The target is a minor tail protein from Gaiavirus, possibly a single domain of it.

Target sequence: MRTRTLEVIAPITPDMEVDVLRWLNRESFEIMAEDRGLMVIDYIETELDPKTISRESRELMPDARWVEFKVVCKYQPEIEELLNQHLGRQDD

Starting nanobody, numbered sequentially like the target: QVQLVESGGGLVQAGGSLRLSCAASRSNLRISKMGWYRQAPGKQRELVADIERDGSTDYADSVKGRFTIARDNAKNTAYLQMNSLKPEDTAVYYCNAEVLGRFTLKLWGQGTQVTVSS

Backbone model:
């Protein structure tokens, strides 16, 4: 079994919070992972200091709080090549 | 397939220089920020330098005046010139990139060992 971590940063404003968190939560990541032969073994949300966010991103969403989602997955070595191809073609 | 390809590490005498490179495998990605972090044994990973797409840079205090970061936006490649190296710079150096899309995806390189002998 091999391990891979997905790290995603999302801006969250008060008026978008429900919509963003409907996509970015442990259950949603587990569903997407299972479809790809992955098992989620850890899920961590961390609120980031805005100073660590690129200026380009902060200018687009100046009132957002920024949350980093770390999703740790296990998978069989046999799917490594397929997984690399899939991740390289999709940003979701 | 998207990955960061790192090069340039190794062993060097104190006072010497090394140049690290980090290239994204695709040049058409919108990368807002690229940079290096380093981690010595028993220590937390720390920012060394980063550079935004407009050329704005940030450096750790411990490397200011000695290290220079640059990027080639057309190639989605960053370079870290490390001069006047000290034994304290010994660490694994990790390239990092933030890829813009619906959400920001953080990519990390595999890391490269830099060892500075006294």
């Amino acid at each position: 079994m091999r391990t891979r971590t997905l790290e995603v940063i999302a801006p969250i404003t008060p008026d978008m919070e429900v919509d963003v968190l409907r996509w970015l939560n442990r259950e949603s990541f587990e569903i997407m992972a299972e479809d790809r032969g992955l098992m989620v073994i850890d899920y961590i949300e961390t609120e980031l200091d805005p100073k660590t966010i690129s200026r380009e991103s902060r200018e687009l969403m100046p009132d957002a709080r920024w949350v980093e989602f770390k999703v740790v997955c296990k998978y069989q070595p046999e799917i490594e090549e397929l997984l690399n191809q899939h991740l390289g073609r999709q940003d979701d | 397939q998207v990955q960061l390809v790192e090069s340039g590490g190794g062993l060097v005498q104190a006072g010497g220089s090394l140049r690290l490179s980090c290239a994204a495998s695709r040049s058409n990605l919108r990368i807002s920020k690229m940079g290096w972090y380093r981690q010595a044994p028993g220590k937390q990973r720390e920012l060394v330098a980063d550079i935004e797409r407009d050329g704005s840079t940030d450096y750790a205090d411990s490397v200011k005046g000695r290290f220079t970061i640059a990027r080639d936006n057309a190639k989605n490649t960053a370079y870290l010139q490390m001069n006047s190296l000290k034994p304290e710079d010994t660490a694994v150096y990790y390239c990092n990139a933030e890829v813009l899309g619906r959400f920001t995806l953080k990519l990390w390189g595999q890391g490269t060992q830099v060892t500075v002998s006294s």

All structures here, and all judgments of whether a mutation strengthens, weakens or maintains binding, are computed rather than measured.

The first candidate carries Thr104Ile in the nanobody's CDR3, where the threonine makes a backbone-to-backbone hydrogen bond with Ile9 on a target strand. It ranks better than the starting design and becomes the parent. Isoleucine keeps that bond and adds packing against the target's Ile9 and Trp66, whose nonpolar surfaces probably suit a hydrocarbon side chain better than a hydroxyl.

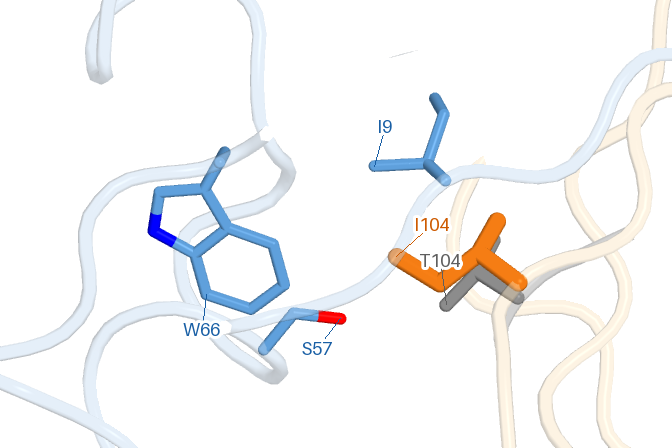
Thr104Ile near target Ile9, Ser57 and Trp66, with the old side chain in gray, the new one in orange and target residues in blue. Only one of the repeated predictions is pictured each time, with dashes for its possible hydrogen bonds; the text goes by what most predictions agree on, which may be fewer bonds.

In Arg30Val + Leu105Arg, the CDR1 arginine being replaced forms a salt bridge with target Glu56, while the CDR3 leucine only brushes target Leu6, Glu7, Val8 and Asp91. The pair is predicted to be deleterious. Val30 finds no lasting contact and Arg105 merely grazes Glu7. The pose shifts, and although some polar contacts appear elsewhere, nanobody Lys106 loses its backbone bond and packing with Glu7. Either mutation could be responsible.

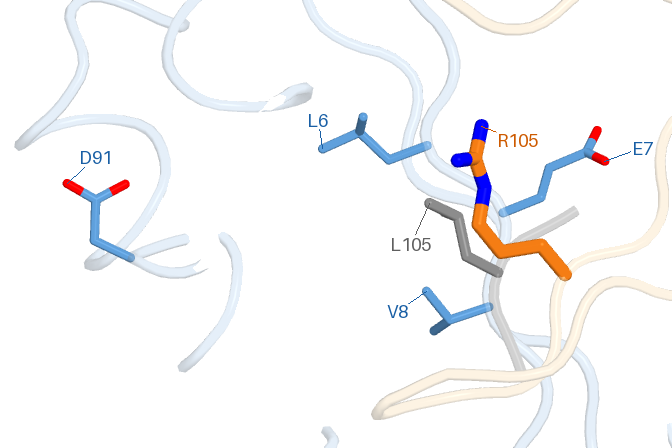
Leu105Arg with target Leu6, Glu7, Val8 and Asp91.

Gly101His + Leu105Asn changes that leucine along with a CDR3 glycine that lightly touches target Asp91 and Asp92. This candidate ranks far worse, and no reliable pose emerges. The loop may need the glycine's flexibility or the leucine's nonpolar bulk, but the sparse original contacts do not explain the result.

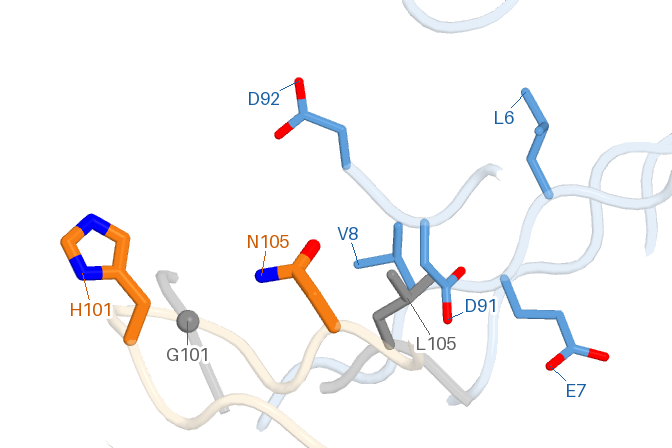
Gly101His + Leu105Asn with target Leu6, Glu7, Val8, Asp91 and Asp92.

Also in CDR3, Arg102Thr + Ile104Val alters an arginine that skims target Trp23 and the isoleucine lying against target Ile9 and Trp66. The prediction is strongly deleterious, with the binding mode left uncertain. Valine may be too short to pack as isoleucine does, though removing the arginine could matter as much.

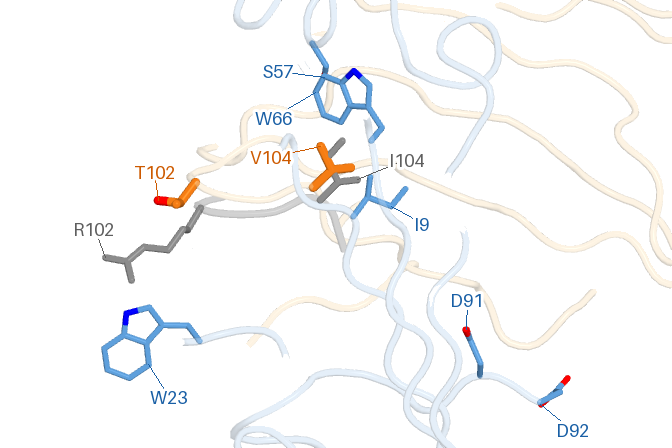
Arg102Thr + Ile104Val with target Ile9, Trp23, Trp66, Asp91 and Asp92.

Arg30Tyr + Glu98Gln replaces the arginine paired with target Glu56 and a CDR3 glutamate that scarcely reaches target Thr52 and Ser54. The combination ranks better and is the new parent. Tyr30 both hydrogen-bonds to Glu56 and packs against it, and Gln98 bonds to the backbone of Thr52 and Ser54. An amide can donate hydrogen bonds where a carboxylate cannot, which may help here, although the two contributions cannot be separated. Elsewhere in the nanobody, Ser32 and Lys33 gain bonds to target Ser54 and Lys51 respectively, while Arg53 and Leu100 lose contact with Glu56.

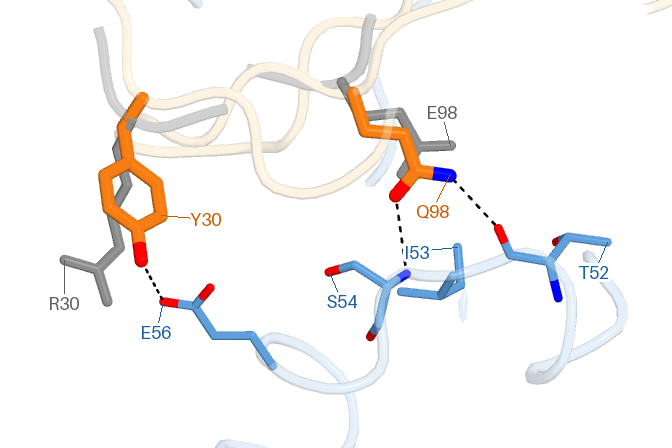
Arg30Tyr + Glu98Gln with target Thr52, Ile53, Ser54 and Glu56.

Arg26Ser removes a CDR1 positive charge that sits near another, the target's Arg89. The mutation is predicted to be neutral, and the parent stays. Serine makes no steady contact, and any repulsion between the arginines was probably too weak to matter.

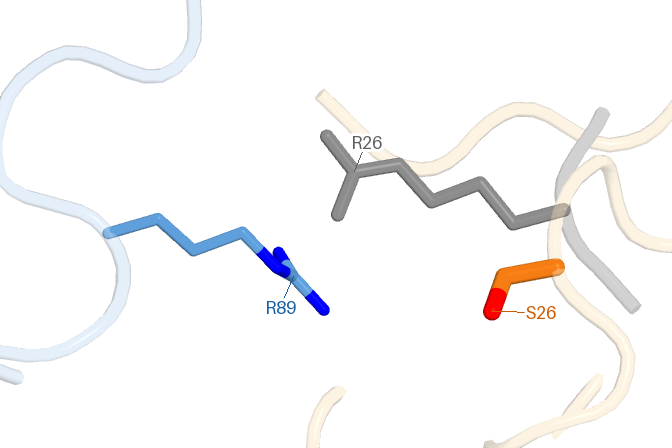
Arg26Ser with target Arg89.

Leu29Ile + Lys106Asn joins a CDR1 position with no stable target contact to a busy one in CDR3. Lys106 bonds backbone to backbone with target Glu7, packs on Glu7 and Ile9, and forms salt bridges with Glu7 and Glu68. The candidate is predicted to be beneficial and takes over as parent. Asn106 preserves the backbone bond and packing and hydrogen-bonds to both glutamates, so these acids evidently do not require a positive partner. Nanobody Ser32 and Leu100 now pack on target Glu56, and Arg102 on target Trp23. Ile29 still has no steady contact, but it could contribute by shaping its loop.

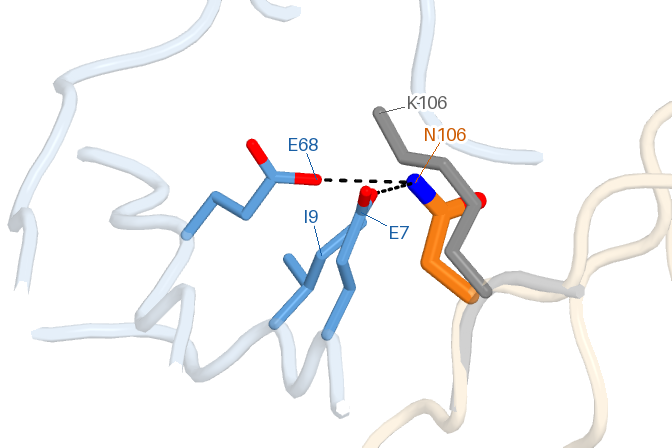
Lys106Asn with target Glu7, Ile9 and Glu68.

Ser32Arg enlarges a CDR1 residue that hydrogen-bonds to target Ser54 and packs on the helical Glu56. It ranks worse. The arginine packs on both and bonds to target Ser57, but the Ser54 hydrogen bond disappears, as does nanobody Leu100's contact with Glu56. A small hydroxyl seems to fit this spot better than a long cation, even beside an acid.

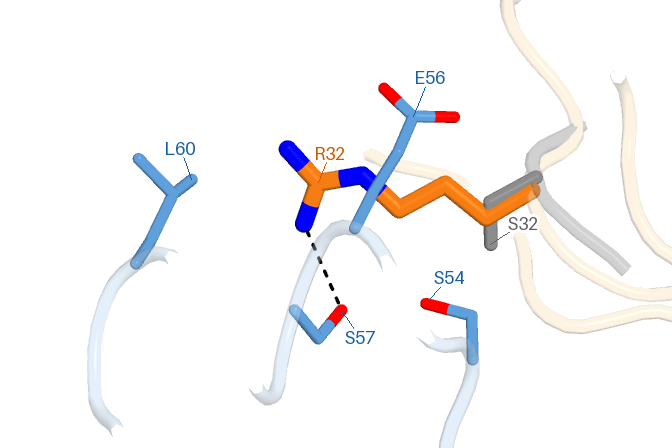
Ser32Arg with target Ser54, Glu56, Ser57 and Leu60.

Lys33Arg + Phe103Leu involves a CDR1 lysine that bonds to the backbone of target Lys51 and Thr52 and rests on Ser54, and a CDR3 phenylalanine packed against target Val8, Ala10 and Leu24. Together the mutations are predicted to be deleterious. Arg33 lies against Thr52 and Ser54 without the backbone bonds. Leu103 retains the ring's partners and adds target Asp92, while nanobody Ser32, Leu100 and Arg102 lose their packing. The missing bonds or the smaller hydrophobe could account for the decline.

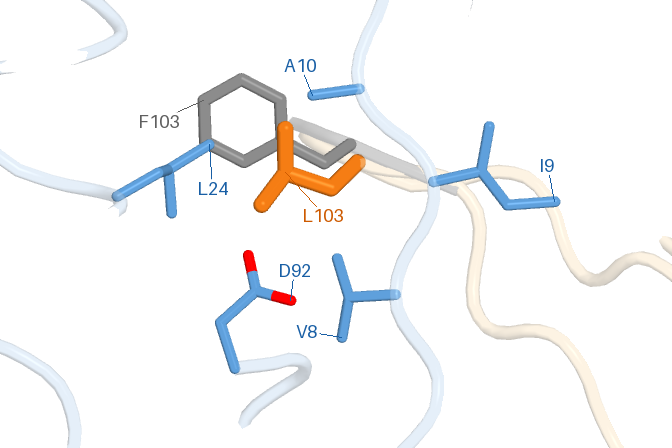
Phe103Leu with target Val8, Ile9, Ala10, Leu24 and Asp92.

Gln98Met + Asn106Thr exchanges the CDR3 amides, one bonded to the backbone of target Thr52 and Ser54, the other to target Glu7 and Glu68. The candidate ranks far worse and cannot be placed on the target with confidence. Methionine's side chain donates no hydrogen bonds, and threonine may be too short to reach both glutamates.

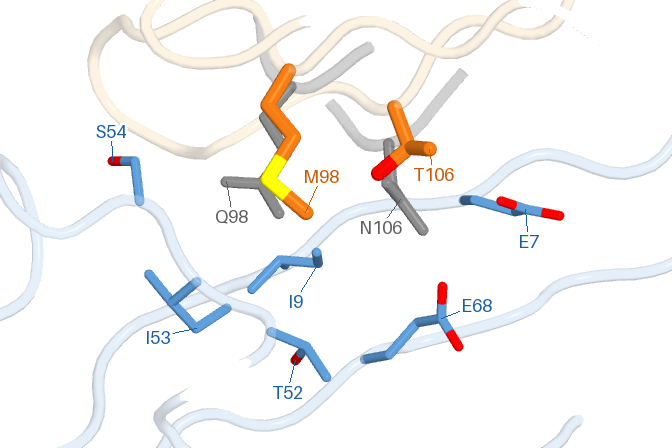
Gln98Met + Asn106Thr with target Glu7, Ile9, Thr52, Ser54 and Glu68.

Ser32Arg + Ile104Leu changes the serine beside target Ser54 and Glu56 and the isoleucine on target Ile9 and Trp66. It ranks worse than the parent. Arg32 now forms a salt bridge with Glu56 but again lacks the Ser54 hydrogen bond, and Leu104 holds Ile9 but not Trp66. Since Ser32Arg is unfavorable alone, the leucine's share is unclear.

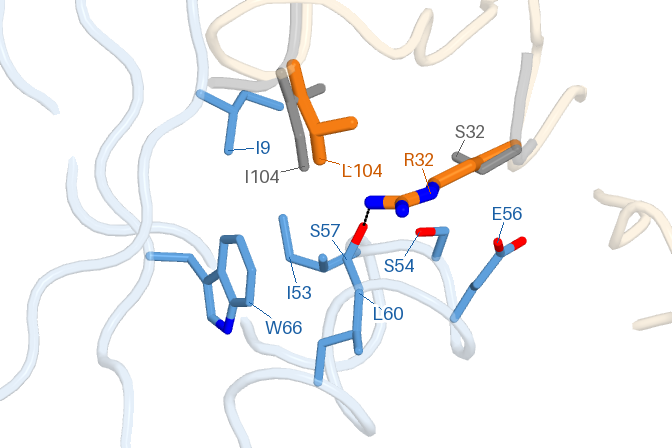
Ser32Arg + Ile104Leu with target Ile9, Ser54, Glu56, Ser57 and Trp66.

Leu105His acts on a CDR3 residue that, in this parent, only grazes target Leu6, Glu7 and Arg89. The mutation is predicted to be deleterious. Histidine packs on target Asp92, while nanobody Arg102 leaves target Trp23. Leucine may matter more for the loop's arrangement than for its own contacts.

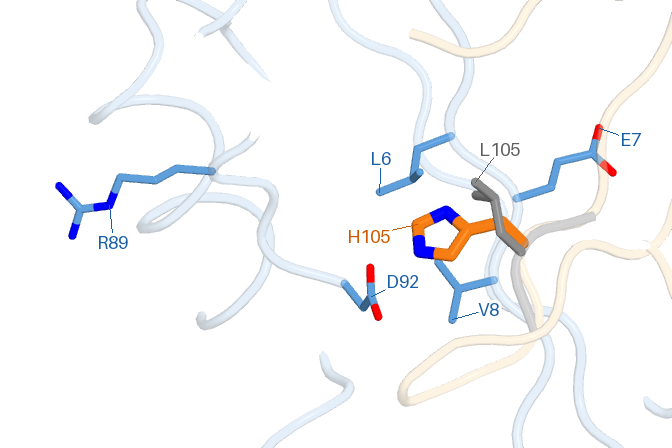
Leu105His with target Leu6, Glu7, Val8, Arg89 and Asp92.

Ile104Leu + Leu105Phe changes that lightly engaged leucine together with its neighbor on target Ile9 and Trp66. This pair ranks far worse. Leu104 keeps Ile9 and trades Trp66 for target Ile53, and Phe105 packs on target Leu6 and Val8. However, nanobody Ser32 and Leu100 stop packing on target Glu56, and Arg102 on Trp23. The added local packing may come at the expense of the wider fit.

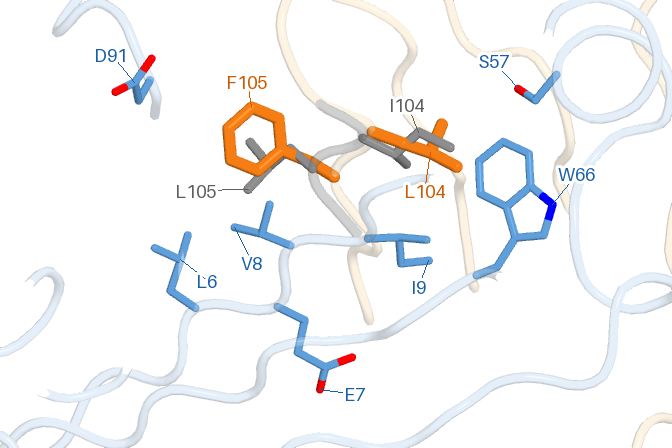
Ile104Leu + Leu105Phe with target Leu6, Val8, Ile9 and Trp66.

In Glu52Asp + Gln98Tyr, the CDR2 glutamate packs on target Ser54 and Arg55 and bonds to the Arg55 backbone, while the glutamine bonds to the backbone of target Thr52 and Ser54. The prediction is strongly deleterious and yields no trustworthy pose. Aspartate may fall short of the backbone, or tyrosine may crowd the amide's site.

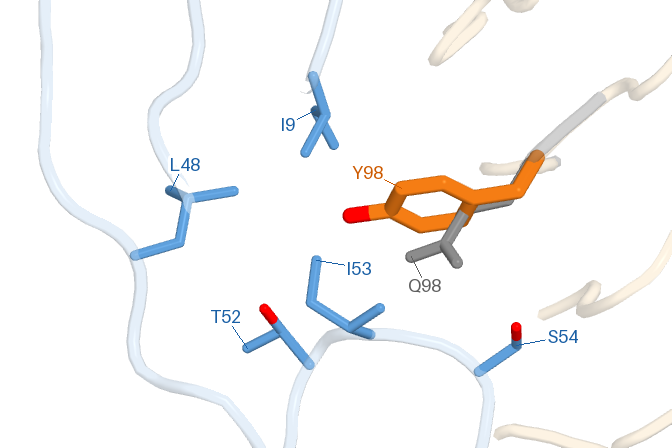
Gln98Tyr, overlaid on the parent's pose, with target Ile9, Leu48, Thr52, Ile53 and Ser54.

Ser32Asp + Glu52Tyr replaces the serine contacting target Ser54 and Glu56 and the glutamate contacting target Ser54 and Arg55. The candidate ranks far worse, with no well-defined complex. Aspartate would put a negative charge beside Glu56, and tyrosine would probably forfeit the bond to the Arg55 backbone. Either could be costly.

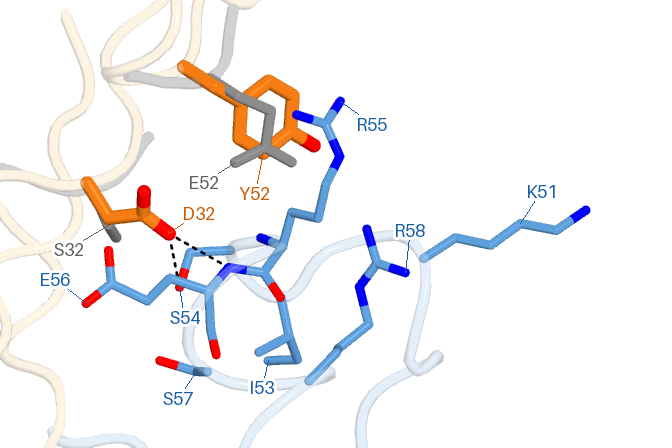
Ser32Asp + Glu52Tyr with target Ser54, Arg55, Glu56 and Ser57.

Asn28Asp + Asn106Gly alters a CDR1 asparagine with no lasting target contact and the CDR3 asparagine engaged with target Glu7, Ile9 and Glu68. It is predicted to be highly deleterious. Asp28 remains out of steady contact, and Gly106 keeps only the backbone bond to Glu7. Losing that side chain's hydrogen bonds and packing is the likelier cause, though it is not isolated here.

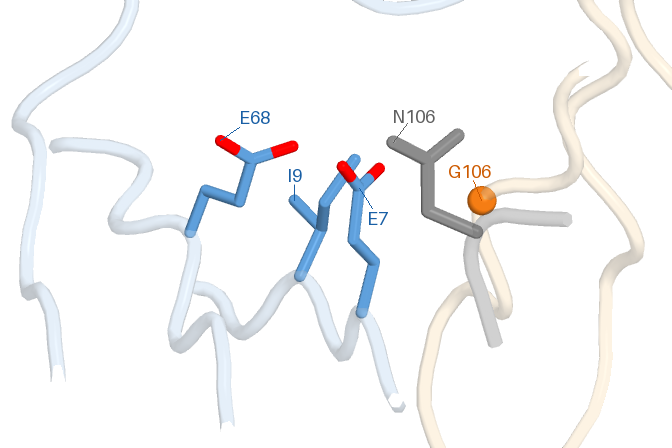
Asn106Gly with target Glu7, Ile9 and Glu68.

Gln98Trp changes only the glutamine bonded to the backbone of target Thr52 and Ser54. It ranks far worse, and the pose is no longer dependable. The indole is probably too bulky and cannot reproduce the amide's bonds. Missing those bonds would also fit the results with methionine and tyrosine here.

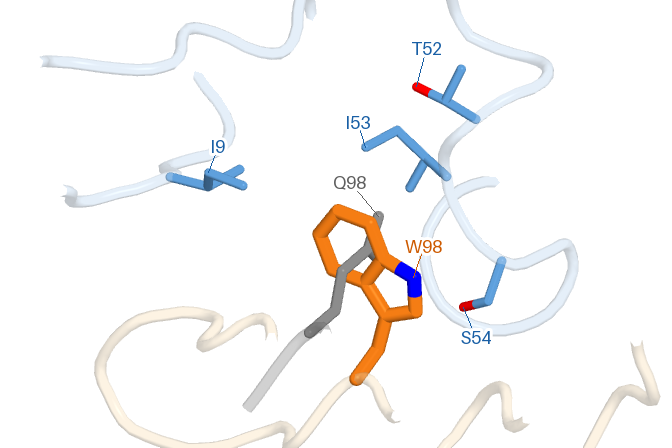
Gln98Trp with target Ile9, Thr52, Ile53 and Ser54.

Leu100Met swaps a CDR3 side chain that packs on target Glu56. It is predicted to be neutral, so the parent is retained. Methionine makes the same contact, suggesting that either nonpolar chain serves, although nanobody Ser32 stops packing on Glu56 and nanobody Ser56 loses its bond to target Arg55.

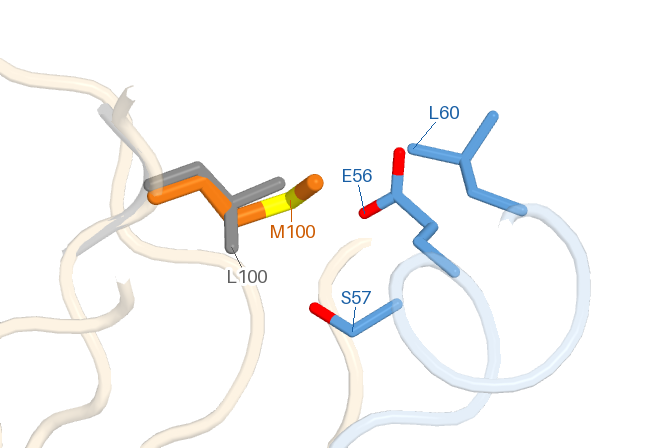
Leu100Met with target Glu56, Ser57 and Leu60.

The best design overall carries Leu29Ile + Arg30Tyr + Glu98Gln + Thr104Ile + Lys106Asn. It ranks far better than the starting nanobody, and its interface is predicted with confidence.

Final sequence: QVQLVESGGGLVQAGGSLRLSCAASRSNIYISKMGWYRQAPGKQRELVADIERDGSTDYADSVKGRFTIARDNAKNTAYLQMNSLKPEDTAVYYCNAQVLGRFILNLWGQGTQVTVSS

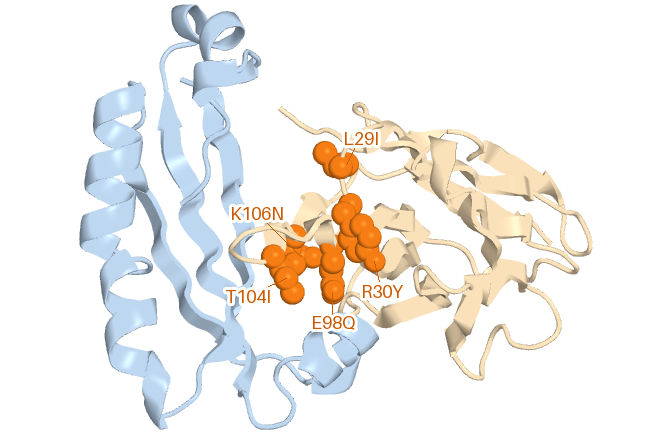
The whole final complex, with the target in pale blue, the nanobody in pale orange and side chains that differ from the start as orange spheres.

The predictions favor a binder that holds two parts of this target. Along the strand from Glu7 to Ala10, CDR3 pairs backbone to backbone through positions 104 and 106. The preferred side chains are isoleucine at 104, against target Ile9 and Trp66, and a neutral amide at 106, reaching target Glu7 and Glu68. Phe103 covers target Val8, Ala10 and Leu24, and framework Trp108 adds a bond to Glu7.

At the target's loop and helix from Lys51 to Glu56, the predictions favor well-placed hydrogen bonds from nanobody Tyr30, Ser32, Lys33, Glu52 and Gln98, with CDR2's Asp54 forming a salt bridge to target Arg55. Nanobody positions 26 and 100 tolerate the mutations tried. Single mutations argue against arginine at 32, tryptophan at 98 and histidine at 105. Paired mutations add less certain warnings against shortening 106 or replacing Lys33, Glu52, Ile104 or Leu105. Extra bulk and extra salt bridges are not expected to help when they displace contacts that already fit.